# A nanobody against a Vibrionaceae nickel transport protein

Target, a nickel transport protein from Vibrionaceae (possibly a single domain): MKTTLTALSLILASMTATAMPSHNLDVSVHVNDGSATVKVFRDGTPIEGATVTANKFSAVTNDEGSTFYNLVSQRSQYVEFTVTDNEGNSQSVKRFITGER

Starting nanobody: EVQLLESGGGLVQPGGSLRLSCAASGRTSRILAMGWFRQAPGKGREFVATIFRGGGITYYGDSVKGRFTISRDNSKNTAYLQMNSLRAEDTAVYYCAAGSGGYFLFSDEEAYDYWGQGTQVTVSS

The predicted pose of the binder on its target:
Amino acid sequence: MKTTLTALSLILASMTATAMPSHNLDVSVHVNDGSATVKVFRDGTPIEGATVTANKFSAVTNDEGSTFYNLVSQRSQYVEFTVTDNEGNSQSVKRFITGER
Amino acid sequence: EVQLLESGGGLVQPGGSLRLSCAASGRTSRILAMGWFRQAPGKGREFVATIFRGGGITYYGDSVKGRFTISRDNSKNTAYLQMNSLRAEDTAVYYCAAGSGGYFLFSDEEAYDYWGQGTQVTVSS
Repeated sequence: MKTTLTALSLILASMTATAMPSHNLDVSVHVNDGSATVKVFRDGTPIEGATVTANKFSAVTNDEGSTFYNLVSQRSQYVEFTVTDNEGNSQSVKRFITGER
Repeated sequence: EVQLLESGGGLVQPGGSLRLSCAASGRTSRILAMGWFRQAPGKGREFVATIFRGGGITYYGDSVKGRFTISRDNSKNTAYLQMNSLRAEDTAVYYCAAGSGGYFLFSDEEAYDYWGQGTQVTVSS
């Protein structure tokens, strides 16, 4: 906002506070029994093409910022999801997932 | 093992539509993803679309995005490919594929353990 010169000069200061890109990935993991949906966003925008890695699993997110994981093990365990975007930003999230029945 | 049976191919005019089906039978409980690849004469296989068994998660090749829709009926172990706005360059043999592994790169043929025999789609006036 450009309010520092006149009412209009503060736009710049307001825009820098609002328009500053976040380097943080917003990763949510919804667990359903032995599987999980991973969703990846930045500033409310889905991130397509982000790499999601968990143990031996690897997949990229689709145009909704989403991918799917299925635990291939009879042992219930914590699974660490590492998400990396095309700019090298990464975030990790750990979730407990029920083993296969 | 798993058997995949494609159906729905045929001859269609440019701008037309077709719906392909792929029914999976056998040990289907381990199938994570079902999808489609296509191969035109003299070319390698091209990724078309894939759907995971859960979460509503789909992937599309760039050449078909916006025109093709993949869907799945888990109770029938069947995937469907709705192909709209067909073009001559969509002419190919379409192969259903299914993957069950822990490594999944959706556009990589090696991610898919099972393959159908193929169904011909021809787009010609």

The site is mostly β-strand, centered on target residues 56–70 and bordered by residues 32–37. It offers hydrophobic side chains (Phe57, Val60, Phe68), polar ones (Asn62, Thr67, Asn70) and accessible backbone. Initially, the nanobody's CDR1 and CDR2 gather around Phe68, while CDR3 lies beside Lys56, Ser58 and Val60. Both chains are numbered sequentially, without an antibody numbering scheme.

Every structure and outcome here is a computed prediction, not an experimental measurement. Each candidate carries several swaps in the nanobody and is compared with the parent, the best design up to that point.

## 1. Phe52Ile, Phe104His and Phe106Ile

This candidate scores far below the parent, the starting nanobody. In the parent, Phe52 of CDR2 rests against target Phe68; in CDR3, Phe104 makes a backbone hydrogen bond with target Ser58, and Phe106 covers target Val60. Replacing all three rings leaves no reliable pose. Reduced hydrophobic contact may contribute, but no single swap can be blamed.

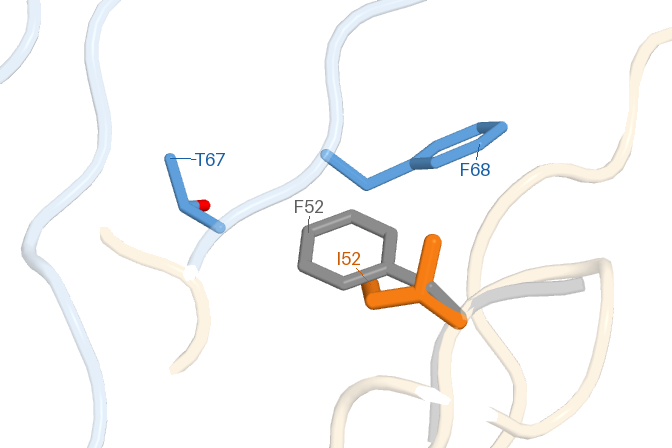
Phe52Ile is overlaid on the parent's pose near target Thr67 and Phe68, with the old side chain gray, the new one orange and target residues blue. The close-ups each come from a single predicted structure, whose polar contacts are dashed; the discussion ignores those that don't recur across predictions.

## 2. Thr58Trp and Tyr59Leu

These CDR2 swaps score far below the parent. The backbone of the binder's Thr58 hydrogen-bonds to target Asn62. Tyr59 lies against target Val60 and Asn62 and hydrogen-bonds to Thr67 and the Val60 backbone. Leucine has no polar group to offer those partners, and tryptophan adds considerable bulk; either might explain why no dependable pose emerges.

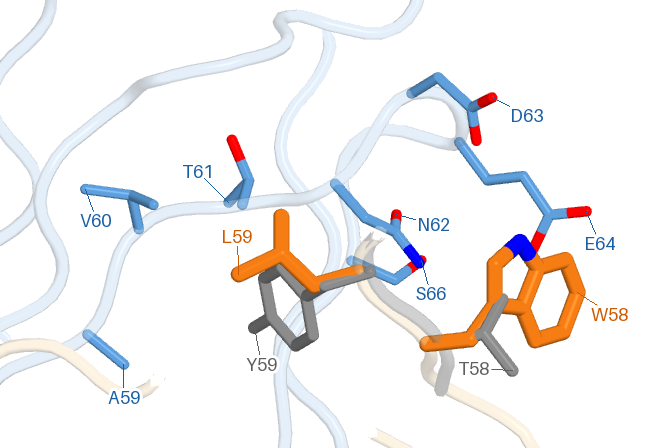
Tyr59Leu and Thr58Trp are superimposed on the parent's pose beside target Val60, Asn62 and Ser66.

## 3. Ile57Leu, Gly102Asn and Phe106Trp

The combination falls far below the parent. The binder's Ile57 normally nestles against target Ser66, Thr67 and Phe68, while Gly102 only brushes target residues 56–58. Leucine branches differently from isoleucine, and tryptophan enlarges the ring over target Val60. A shape mismatch is plausible, though the candidate's placement is too uncertain to locate one.

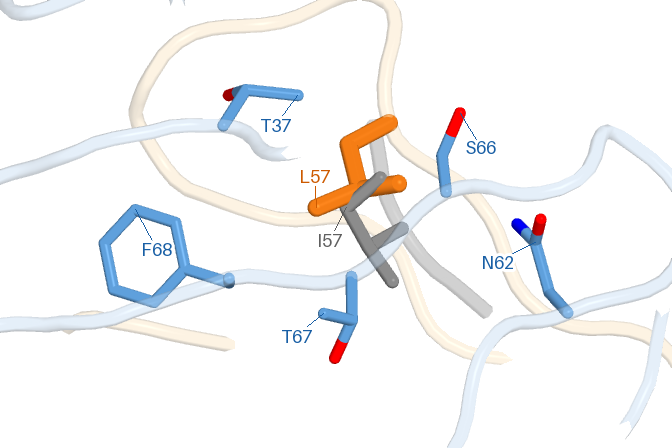
Ile57Leu is shown with target Ser66, Thr67 and Phe68.

## 4. Ile57Ala and Leu105Ile

The score lands far below the parent's, and no trustworthy complex is predicted. Alanine removes most of the side chain that meets target residues 66–68. Since Leu105 of CDR3 has no steady target contact in the parent, position 57 is the likelier cause, although an effect on CDR3 shape remains possible.

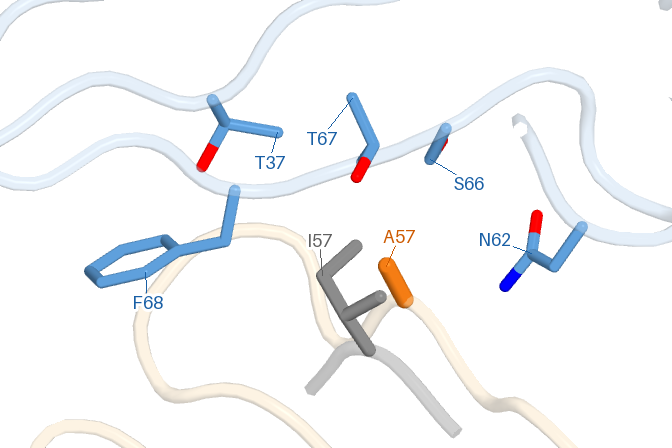
Ile57Ala appears beside target Thr37, Ser66, Thr67 and Phe68.

## 5. Gly102Pro, Tyr103Phe and Phe104Ile

This CDR3 candidate scores below the parent. Tyr103, which leans on target Lys56, loses its hydroxyl, and Phe104, whose backbone bonds to target Ser58, becomes β-branched. Proline restricts the backbone and has no amide hydrogen to donate. The loop may therefore fit the strand less readily, but the pose is too doubtful to tell.

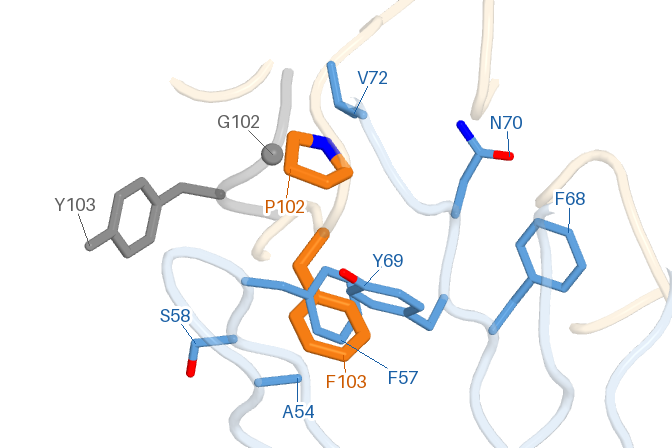
Tyr103Phe and Gly102Pro are placed on the parent's pose, with target Phe57, Ser58 and Phe68 in view.

## 6. Gly102Asn and Tyr103Val

The pair scores far above the parent, and both swaps are carried forward. Where glycine only skimmed the surface, Asn102 rests on target Lys56 and forms a backbone-to-backbone hydrogen bond with Ser58. Val103 gives up tyrosine's packing against Lys56, keeping only a glancing contact.

The new bond uses main-chain atoms, so the gain may come from a loop better aligned with the target strand. Gly102Asn also appears in candidate 3, so it does not guarantee improvement.

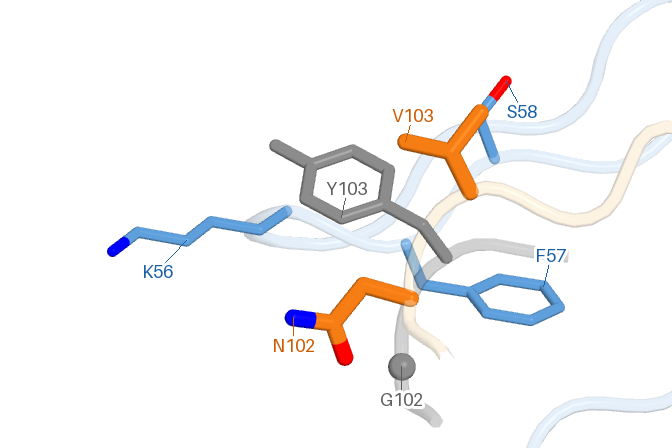
Gly102Asn and Tyr103Val are shown next to target Lys56, Phe57 and Ser58.

## 7. Arg30Tyr and Ile57Ala

Against the new parent, this candidate scores far below. Arg30 of CDR1 forms a salt bridge with target Glu100 that neutral tyrosine cannot reproduce, and alanine again shortens the side chain lying on target Ser66 and Thr67. No credible pose results. Ile57Ala is shared with candidate 4, which strengthens the suspicion against it.

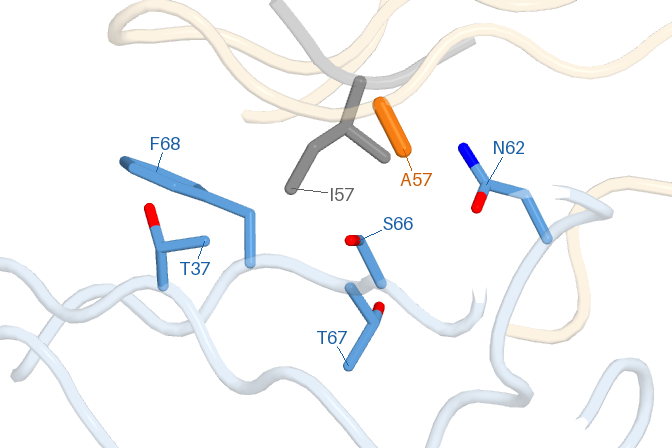
Ile57Ala is overlaid on the parent's pose near target Ser66, Thr67 and Phe68.

## 8. Phe52Tyr, Tyr59Thr and Gly101Trp

Together these swaps put the candidate far below the parent, with its position unresolved. The ring facing target Phe68 gains a hydroxyl, and a large indole replaces a CDR3 glycine that grazes target Phe57. Threonine retains a hydroxyl at position 59, but is probably too short to reach tyrosine's partners, target Val60 and Thr67.

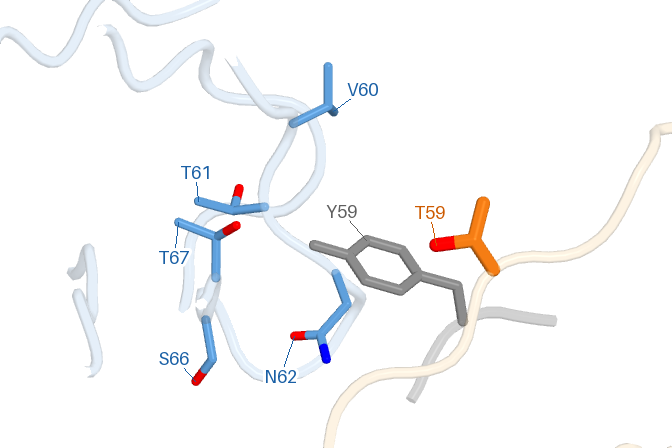
Tyr59Thr is shown among target Val60, Asn62 and Thr67.

## 9. Leu32Ser, Ile57Asn and Val103Leu

The result is a score far below the parent's. The binder's Leu32, in CDR1, touches target Phe57 and Phe68, and its Ile57 sits on target Ser66 and Thr67. Making both polar plausibly weakens hydrophobic packing, while Val103Leu alters a marginal contact. The candidate finds no convincing pose.

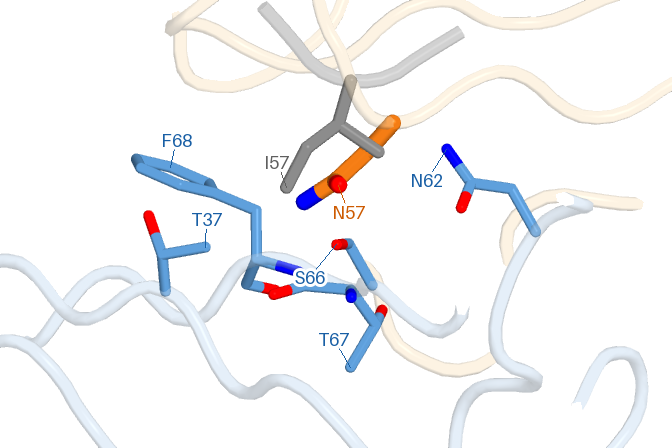
Ile57Asn is drawn with target Asn62, Ser66, Thr67 and Phe68.

## 10. Phe52Leu and Val103Ile

This pair scores below the parent. Leu52 still meets target Phe68, and Ile103 remains peripheral, brushing target Ser58 and Ala59. The binder's Arg53 loses its packing on Phe68, Asn102 shifts from target Lys56 to Phe57, and framework Lys65 gains a salt bridge with target Asp63. These mixed changes do not clearly explain the decline.

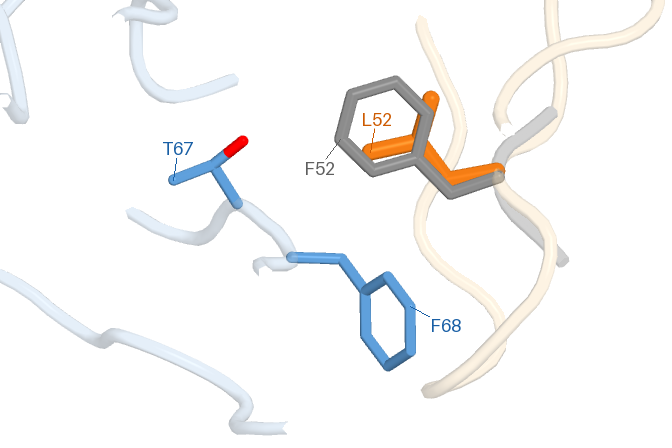
Phe52Leu is shown beside target Thr67 and Phe68.

## 11. Phe52Ser, Gly55Val and Asp108Lys

Scoring above the parent, this candidate takes its place with all three swaps. Ser52 stays in contact with target Phe68, so a ring is not required there. Gly55 of CDR2 only grazed target Thr37 and Phe68, whereas Val55 settles onto Ser35 and Ala36. Position 108 in CDR3 makes no steady contact with either charge.

Elsewhere, Phe104 gains packing on target Phe57 and Ala59, and Lys65 pairs with target Asp63. Leu32 and Arg53 lose their packing on Phe68, as Tyr59 does on Val60. A smaller residue 52 and a larger residue 55 may let the nanobody reseat, though their contributions cannot be separated.

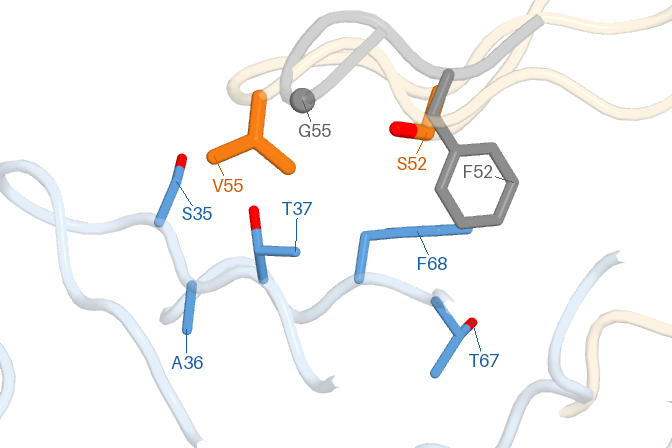
Gly55Val and Phe52Ser appear with target Ser35, Ala36, Thr37 and Phe68.

## 12. Leu32Tyr, Arg53Trp and Ala111Ser

These swaps lift the score above the parent's, and all are retained. Leu32 reached only target Phe57, but Tyr32 spans both Phe57 and Phe68, a natural setting for an aromatic ring. Arg53 had only slight contact with target Asn70 and Glu100; Trp53 hydrogen-bonds to Asn70 through its backbone. Position 111 in CDR3 still has no steady contact.

Phe104 also adds a backbone bond with target Val60, against which Leu105 now packs. The gain may thus be spread over all three loops.

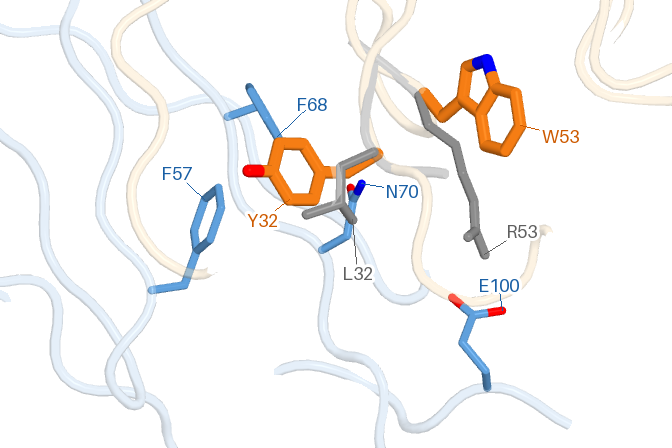
Leu32Tyr and Arg53Trp are shown with target Phe57, Phe68, Asn70 and Glu100.

## 13. Thr58Pro and Tyr59His

The candidate scores far below its parent and lacks a reliable pose. Proline removes the amide hydrogen at position 58, which could break the backbone bond to target Asn62. Histidine is aromatic and polar, but shorter than tyrosine, and may not reach target Thr67 and the Val60 backbone.

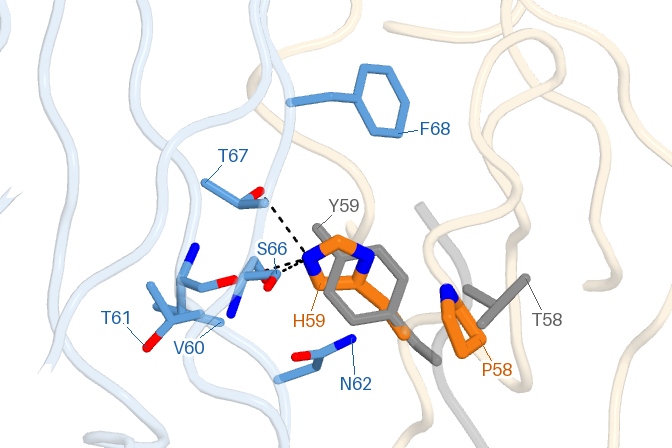
Tyr59His and Thr58Pro are drawn near target Val60, Asn62 and Thr67.

## 14. Trp53Leu and Val55Trp

With these swaps the score drops far below the parent's. Tryptophan may be too large for valine's place against target Ser35 and Ala36. Leucine could in principle keep the backbone bond from position 53 to target Asn70, but the uncertain pose leaves its effect unknown.

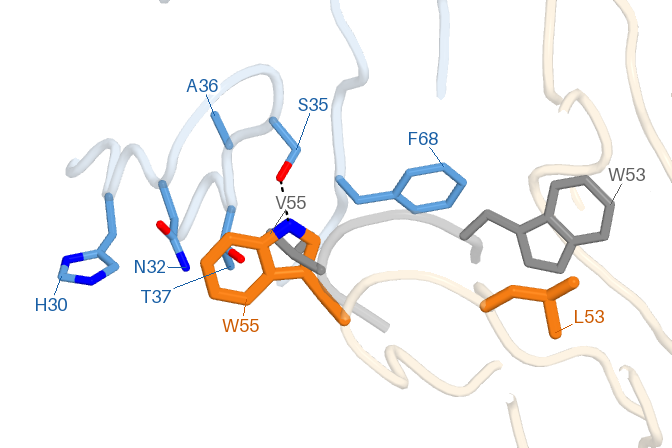
Val55Trp and Trp53Leu are shown with target Ser35, Ala36, Thr37 and Phe68.

## 15. Tyr32Leu, Val55Ile and Ile57Thr

This trio scores far below the parent, with no settled binding mode. It removes the ring spanning target Phe57 and Phe68 and enlarges the side chain on Ser35 and Ala36. The binder's Ile57 now contacts target Thr37 as well as residues 66–68; threonine preserves its β-branch but offers less nonpolar surface. Several modest mismatches may add up.

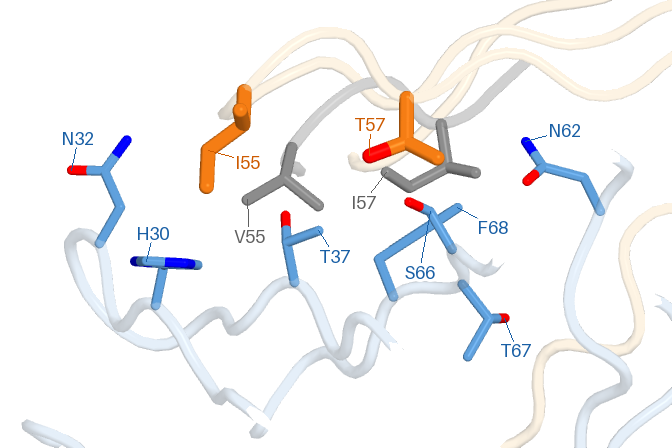
Ile57Thr and Val55Ile appear near target Thr37, Ser66, Thr67 and Phe68.

## 16. Ile57Asn, Tyr59Ile and Asn102Phe

The candidate comes in far below the parent. Asparagine puts a polar amide where the binder's Ile57 packs, isoleucine cannot supply Tyr59's side-chain hydrogen bonds, and phenylalanine adds bulk where Asn102 pairs with the target's Ser58 backbone. Any of these could account for the absence of a dependable pose.

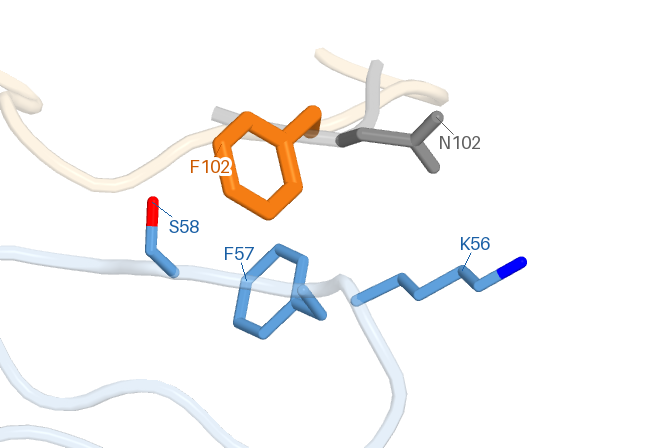
Asn102Phe is superimposed on the parent's pose beside target Lys56, Phe57 and Ser58.

## The resulting design

Candidate 12 is the best overall, scoring far above the start with a confidently predicted interface. It carries Leu32Tyr, Phe52Ser, Arg53Trp, Gly55Val, Gly102Asn, Tyr103Val, Asp108Lys and Ala111Ser.

Final nanobody: EVQLLESGGGLVQPGGSLRLSCAASGRTSRIYAMGWFRQAPGKGREFVATISWGVGITYYGDSVKGRFTISRDNSKNTAYLQMNSLRAEDTAVYYCAAGSGNVFLFSKEESYDYWGQGTQVTVSS

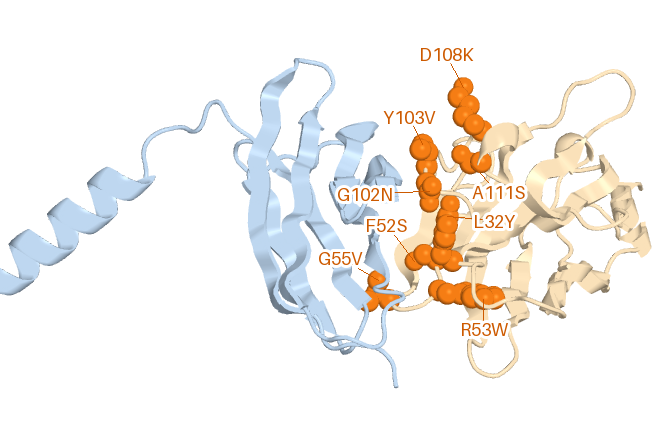
The final complex shows the target in pale blue, the nanobody in pale orange and the side chains changed from the start as orange spheres.

## What the target asks of a binder

The predictions favor a CDR3 that pairs with the target's backbone, through Asn102 to Ser58 and Phe104 to Ser58 and Val60. Hydrophobic side chains accompany this pairing: Phe104 covers target Phe57, Ala59 and Phe68, while Leu105 and Phe106 cover Val60. In CDR1, aromatic Tyr32 bridges the two target phenylalanines.

In CDR2, they favor small Ser52 beside target Phe68, compact Val55 on Ser35 and Ala36, and branched, nonpolar Ile57 on Thr37 and residues 66–68. Tyr59 provides a ring and a long-reaching hydroxyl for target Val60, Asn62 and Thr67. The backbones of Trp53 and Thr58 bond to target Asn70 and Asn62, respectively, and framework Lys65 supplies a positive charge for Asp63.

The clearest thing to avoid is replacing the binder's Ile57 or Tyr59, since every candidate that does so scores far below its parent. Proline at 58 or 102 and large rings at 55, 101 or 102 also appear only in lower-scoring candidates. Because no swap is tested alone, these preferences remain inferences from combinations.